The target is bacterial amidophosphoribosyltransferase, PurF.

Target sequence: MGGFFGCASNENCNKELFYGTDYLSHLGTKRGGIATVNKEKFSRRIHNLENAYFRTKFESDVDTLTGNMGIGVISDTDSQPILIHSHLGKFAVVTVGKIANIDELTKKAFSDNVHFAESSQGDINPSELVAILINQKGSVTEGISNAQAIIKGSCSMLVLTSTCIFAARDRLGRTPIIIGKRHNAFAASLSADSQVDG

Starting minibinder: DDDDELELVVEVDDDDAPSLVVIKNSGGKIALAVVTIKDGKIKIDAKPADDDDDEEDDEFLRRFVRSLKEQFSKLAQ

Co-folded model of the target and the binder:
Amino acid sequence: MGGFFGCASNENCNKELFYGTDYLSHLGTKRGGIATVNKEKFSRRIHNLENAYFRTKFESDVDTLTGNMGIGVISDTDSQPILIHSHLGKFAVVTVGKIANIDELTKKAFSDNVHFAESSQGDINPSELVAILINQKGSVTEGISNAQAIIKGSCSMLVLTSTCIFAARDRLGRTPIIIGKRHNAFAASLSADSQVDG
Amino acid sequence: DDDDELELVVEVDDDDAPSLVVIKNSGGKIALAVVTIKDGKIKIDAKPADDDDDEEDDEFLRRFVRSLKEQFSKLAQ
């Protein structure tokens, strides 16, 4: 169970990110994270939610985060967002869902001498794997298309760059990404509904 | 609140789901593009966040759509 929220506004989006991501935390999850970008400077906050509510853990972060764009995520185990600085520039990734072929993709990454810096309860962080797949191409757009083509399972994502939020679902996407419009703002949201077995 | 309208962009459906949604923010000019690739054809539907009629917003949208078409033309090959 998890979800993500992204927004782009003509004003600082820290409050919209806080409230939009906080809403997702009512789904009973264990990790929360937010990333914002102000011009070309990314900020990231990640908290464990097992001992306190999202709003309690991120309350002071709302006042210190800046930027007109950002993404937030609620997940069970994975530390997100993943922030990368590479030949593609800086970008942040959040994901919801499961990568059924994660073991195969991880082995391929190791054979290419790629290492993982983030962990998920001692295992490979699926969101970092997605970021690695994106980073294999010459543009974020091409990288997302690459990740969509080779991931098996239900894995949806938001990718934040200094100028864009990209929203993509996998080929089996059963949970829609909802785009909302406000005056001078767009928001993207996904809430994973776990009514279905598997 | 009139600013809370939601527009469904991605849904689990046969072959009609969008391939990518992009929200661009360039200096406070914000636009949404929904990109659908089907049978090698690229369809891009774009709209600005501000509904005010503005020549600079129109030019921004045109540049945004053109950039996406160029990027996706390389992917569709």

All structures and effects on binding described here are computed predictions, plausible but not measured.

## Step 1: positions 6, 23 and 31

Leu6→Arg + Ile23→Gly + Ala31→Trp greatly reduces predicted binding. Binder Ile23 normally pairs its backbone with target Ile165 and rests against Phe186, but the variant cannot be placed reliably. Glycine removes that side chain and favors strands poorly, a likely cause, though not isolated here. The starting design remains the template, the best design so far, on which each step builds.

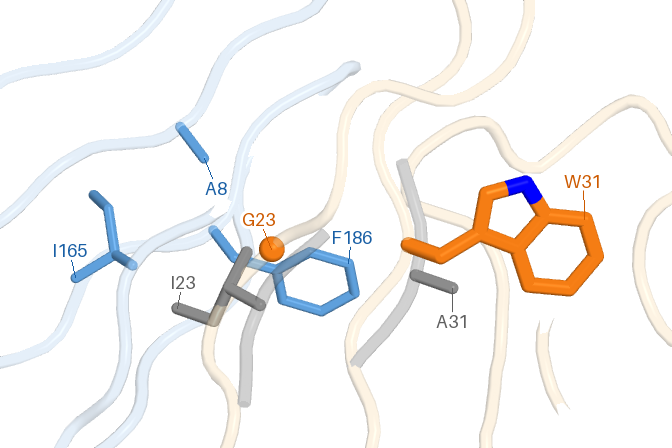
Ile23→Gly + Ala31→Trp near target Ala8, Ile165 and Phe186, with old side chains gray, new ones orange and target residues blue. Each close-up shows one of several predicted models, with close polar atoms joined by dashes; only those that persist from model to model count as bonds in the text.

## Step 2: positions 8, 25 and 48

With Leu8→Glu + Asn25→Arg + Pro48→Asn, predicted affinity rises. Binder Arg25 retains hydrogen bonds to target Ser9 and Thr163, adds one to Asn10, and lies against Asn68 instead of Met69. Its long, hydrogen-donating side chain plausibly suits this polar patch. Binder Glu8 gains backbone pairing with target Lys181, binder Glu7 loses its pairing with target Ile179, and position 48 stays peripheral. All three substitutions enter the template.

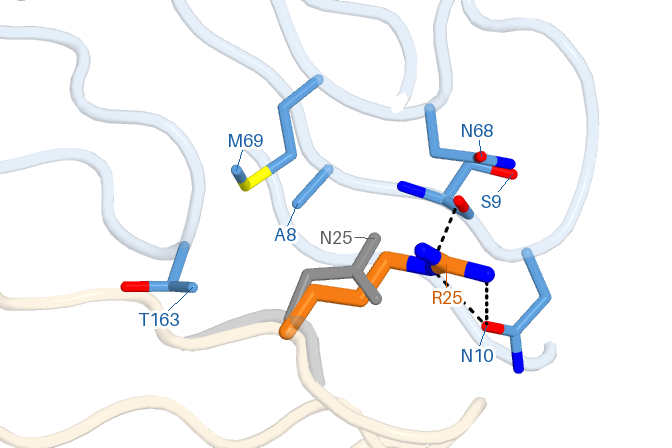
Asn25→Arg among target Ser9, Asn10, Asn68, Met69 and Thr163.

## Step 3: positions 21, 24, 28 and 47

Val21→Glu + Lys24→Arg + Gly28→Ala + Lys47→Arg scores far below the template, which is kept. No dependable complex emerges. Binder Val21 normally sits against target Ile177 and Ile179, so burying a charge there is probably costly, although the other substitutions may contribute.

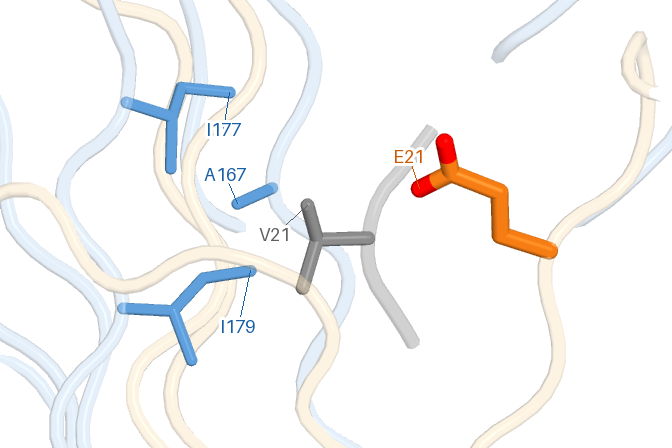
Val21→Glu laid onto the template's pose, beside target Ala167, Ile177 and Ile179.

## Step 4: positions 5, 11, 14 and 71

Glu5→Asp + Glu11→Ile + Asp14→Glu + Gln71→Asp leaves predicted binding essentially unchanged, and the template stands. Binder Ile11 touches target Pro176 and Ile178, just as glutamate does. Binder Glu14 gains a backbone hydrogen bond to target Arg169, while binder Asp71 still bonds to target Thr141 but approaches the like-charged Glu142. Small gains and costs may cancel.

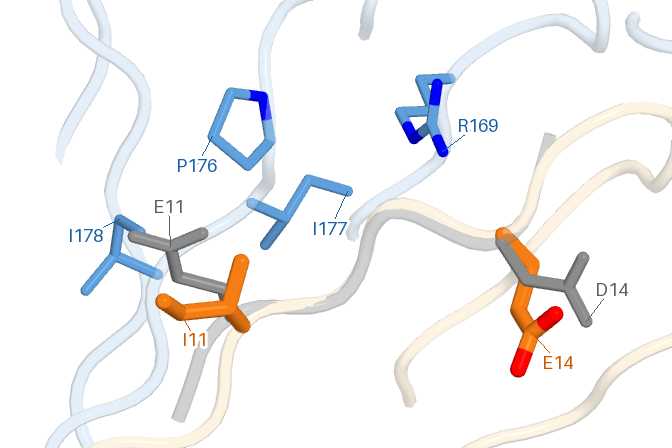
Glu11→Ile + Asp14→Glu near target Arg169, Pro176 and Ile178.

## Step 5: positions 10, 23, 49 and 51

After Val10→Trp + Ile23→Phe + Ala49→Ser + Asp51→Leu, predicted affinity falls sharply. Binder Phe23 reaches more of the target, including Ala8, Ile179 and Ala188, yet binder Val21 loses its packing against target Ile177 and Ile179. The bulky new rings may disturb a close fit. The salt bridge from binder Asp51 to target Lys181 also disappears. Nothing is carried forward.

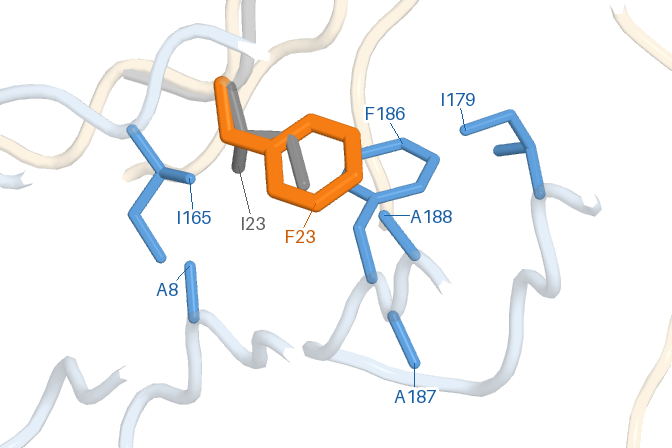
Ile23→Phe among target Ala8, Ile165, Ile179, Phe186 and Ala188.

## Step 6: positions 12, 13, 51 and 72

Val12→Phe + Asp13→Thr + Asp51→Tyr + Phe72→Tyr scores about level with the template and is not adopted. Binder positions 12 and 13 let go of target Arg169, and the salt bridge to target Lys181 is lost, suggesting that these contacts are dispensable. Binder Tyr72 preserves aromatic packing against target Thr141.

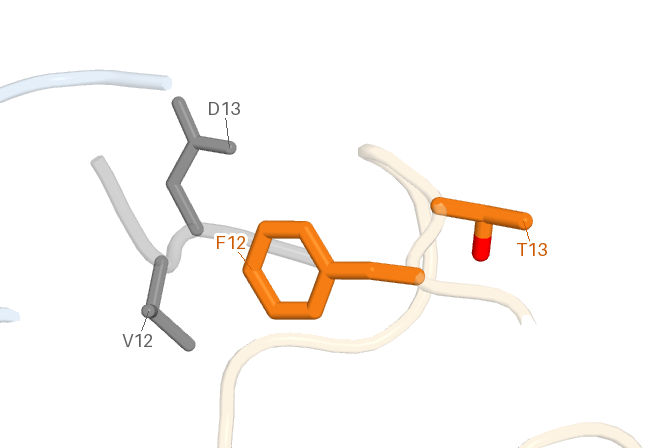
Val12→Phe + Asp13→Thr, with the template laid onto the new pose.

## Step 7: positions 11, 13, 29 and 32

Glu11→Gln + Asp13→Asn + Lys29→Gly + Leu32→Ile reduces predicted binding, so the template stays. Binder Gln11 and Ile32 keep their predecessors' contacts. Binder Asn13 loses the hydrogen bond to target Arg169, but step 6 tolerates that loss. The contacts do not clearly explain the drop; glycine might loosen the binder's third strand.

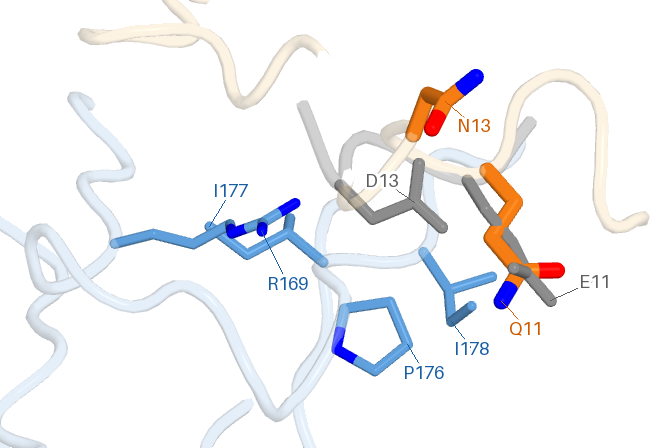
Glu11→Gln + Asp13→Asn beside target Arg169, Pro176 and Ile178.

## Step 8: positions 19, 25, 48 and 49

With Ser19→Arg + Arg25→Asn + Asn48→Val + Ala49→Ser, predicted affinity falls. Reverting binder position 25 removes its hydrogen bond to target Asn10, consistent with arginine helping in step 2, though position 19 also loses its bond to target Gln148. New hydrogen bonds from binder Ser49 to the backbone of target Asn184 and Ala185 apparently do not compensate. The template is retained.

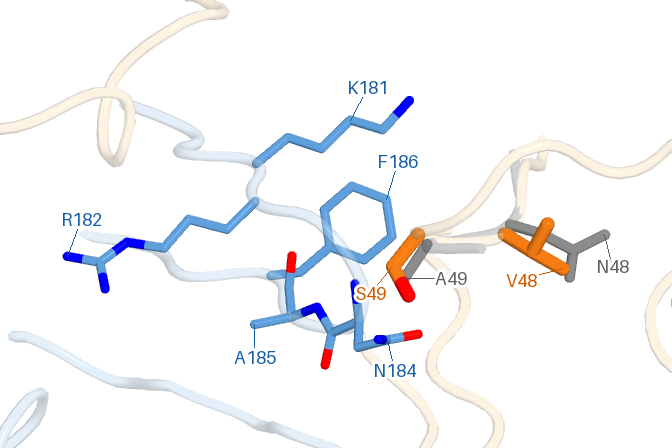
Asn48→Val + Ala49→Ser near target Lys181, Asn184, Ala185 and Phe186.

## Step 9: positions 13, 20 and 32

For Asp13→Trp + Leu20→Phe + Leu32→Val, predicted binding is about the same, and the template holds. Binder Trp13 trades a hydrogen bond for packing against target Arg169 and Gly173. Binder Phe20 leaves target Phe166 for Ile144 and Gln148, while the binder's smaller Val32 still reaches target Ile179 and Phe186. These look like even exchanges.

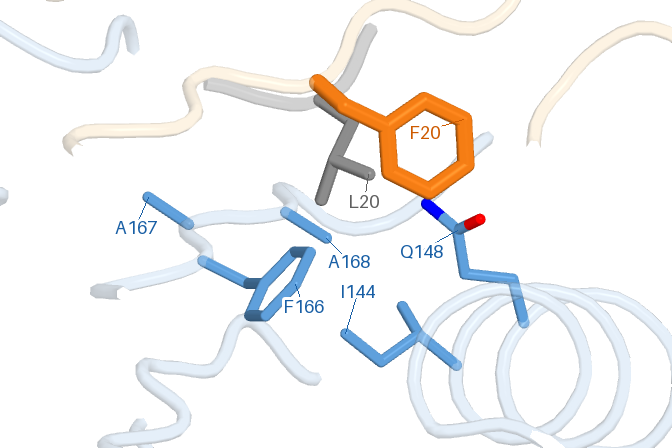
Leu20→Phe among target Ile144, Gln148, Phe166 and Ala168.

## Step 10: positions 23, 24 and 72

Ile23→Asp + Lys24→Gln + Phe72→Asn scores far below the template and is discarded. The binder's placement becomes uncertain. Aspartate puts a charge where binder Ile23 meets the nonpolar target residues Phe186 and Ala187, a probable penalty. Removing the binder's ring beside target Thr141 could add to it.

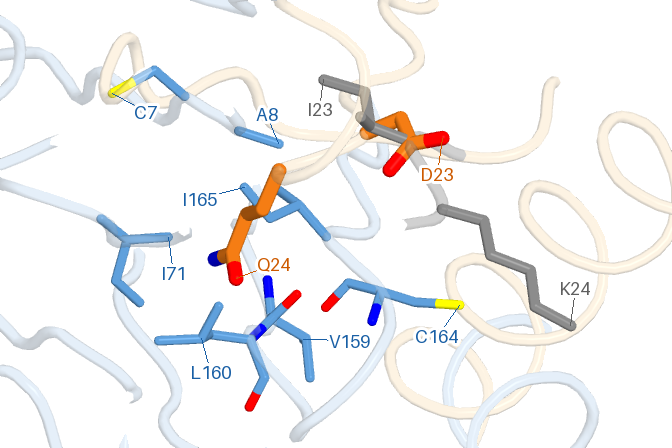
Ile23→Asp + Lys24→Gln laid onto the template's pose, near target Ala8, Cys164 and Ile165.

## Step 11: positions 5, 32 and 72

Glu5→Phe + Leu32→Phe + Phe72→Ser lowers predicted affinity, leaving the template in place. Binder Phe5 gains packing around target Lys181 and Arg182, but binder Ser72 only grazes target Thr141. Binder Phe32 still contacts target Ile179 and Phe186. Lost bulk at position 72 or crowding at position 32 could be responsible.

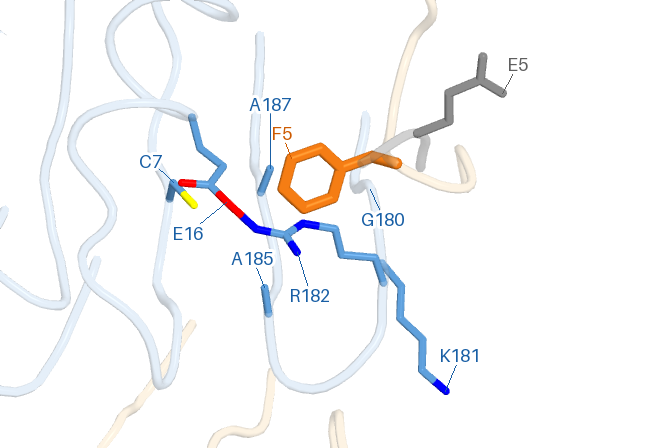
Glu5→Phe beside target Gly180, Lys181, Arg182 and Ala187.

## Step 12: positions 5, 6 and 14

Glu5→Gln + Leu6→Lys + Asp14→Asn makes no clear difference to predicted binding and is not kept. These binder loop positions at most brush the target before and after, which probably explains why their charges can change.

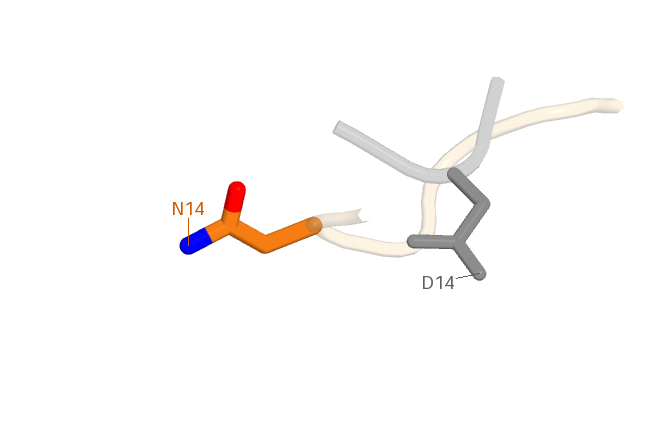
Asp14→Asn, with the template laid onto the new pose.

## Step 13: positions 5, 11, 13 and 30

With Glu5→Arg + Glu11→Asp + Asp13→Gln + Ile30→Leu, predicted binding is effectively unchanged. Binder positions 11 and 13 loosen their contacts, while binder Leu30 exchanges target Asn10 for Ala185 and Phe186. Either aliphatic side chain seems able to cover this patch. The template stays.

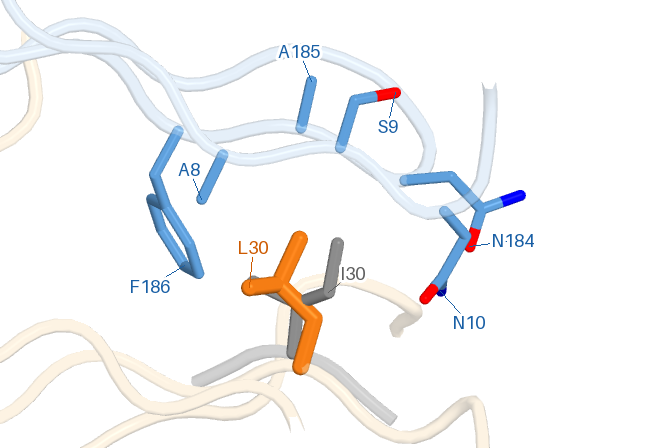
Ile30→Leu among target Ala8, Ser9, Asn10, Ala185 and Phe186.

## Step 14: positions 6, 11, 15 and 21

Leu6→Glu + Glu11→Phe + Asp15→Asn + Val21→Asp strongly reduces predicted binding and is set aside. As in step 3, an acid replaces binder Val21 and no reliable complex forms. The repetition, with different accompanying substitutions, strengthens the inference that target Ile177 and Ile179 need a nonpolar partner.

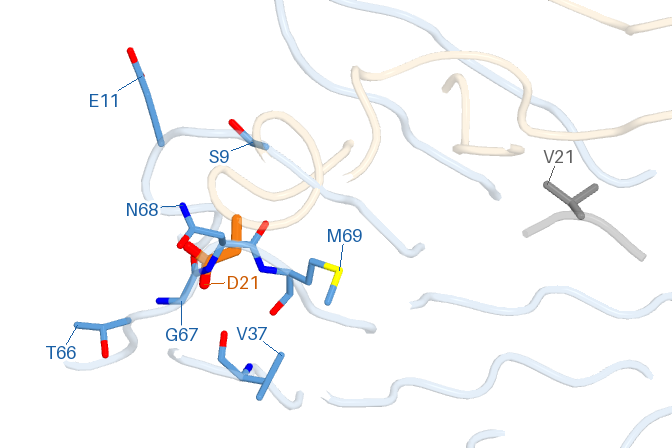
Val21→Asp laid onto the template's pose, with target Ser9, Asn68 and Met69 among the residues drawn.

## Step 15: positions 10, 32, 47 and 50

Val10→Glu + Leu32→Val + Lys47→His + Asp50→Thr scores on a par with the template, which is retained. Binder Val32 again preserves its hydrophobic contacts. Binder Glu10 loses backbone pairing with target Ile179, and binder His47 only skims target Phe186. A new salt bridge between binder Asp4 and target Arg182 may offset these losses.

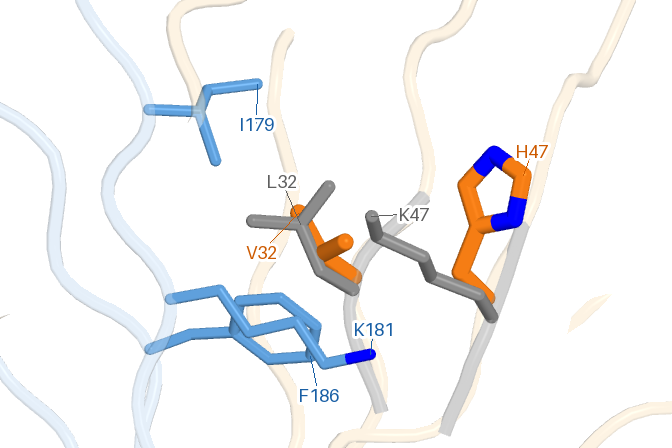
Leu32→Val + Lys47→His near target Ile179, Lys181 and Phe186.

## Step 16: positions 7, 10, 18 and 20

Glu7→Lys + Val10→Ala + Pro18→Asn + Leu20→Ile improves predicted binding. Binder Lys7 pairs its backbone with target Lys181, and binder Leu6 settles against target Glu16, Lys181 and Ala187. Binder Ala10 adds packing to its backbone bond with target Ile179, perhaps because a small side chain lets the strands sit closer. Binder Asn18 meets target Gln148, while binder Ile20 makes lighter contact than leucine. No single cause is isolated, and all four substitutions are kept.

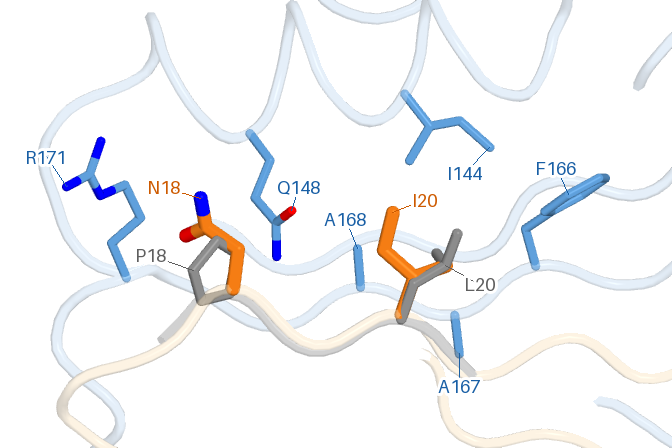
Pro18→Asn + Leu20→Ile near target Ile144, Gln148, Phe166 and Ala168.

## What the predictions favor

The best design overall combines the substitutions of steps 2 and 16: DDDDELKEVAEVDDDDANSIVVIKRSGGKIALAVVTIKDGKIKIDAKNADDDDDEEDDEFLRRFVRSLKEQFSKLAQ

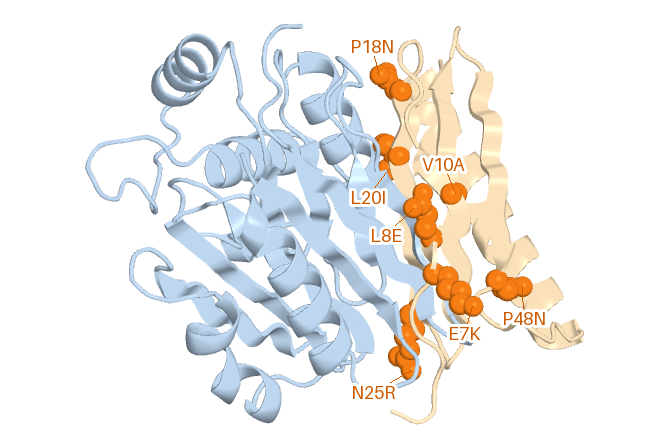
The final complex, with the target pale blue, the binder pale orange and side chains that differ from the start as orange spheres.

The predictions favor a binder that pairs its strands with those of PurF. Binder residues 7 to 12 run along target Ile177 to Lys181, and binder residues 21, 23 and 25 pair with target Ala167, Ile165 and Thr163. Because substitutions always come in groups, side-chain preferences remain inferences.

The hydrophobic patch around target Ile179 and Phe186 appears to want medium-sized aliphatic residues from the binder: valine at 21, isoleucine at 23, and leucine or valine at 32. Around this core, the favored binder has a small residue at 10, arginine at 25 reaching target Asn10 and Asn68, and an aromatic ring at 72 against target Thr141. Binder positions 5, 11, 13 and 14 appear more permissive.

The predictions argue most strongly against acids at binder positions 21 and 23, and against glycine or a bulky ring at 23. Extra contacts alone do not ensure better predicted binding.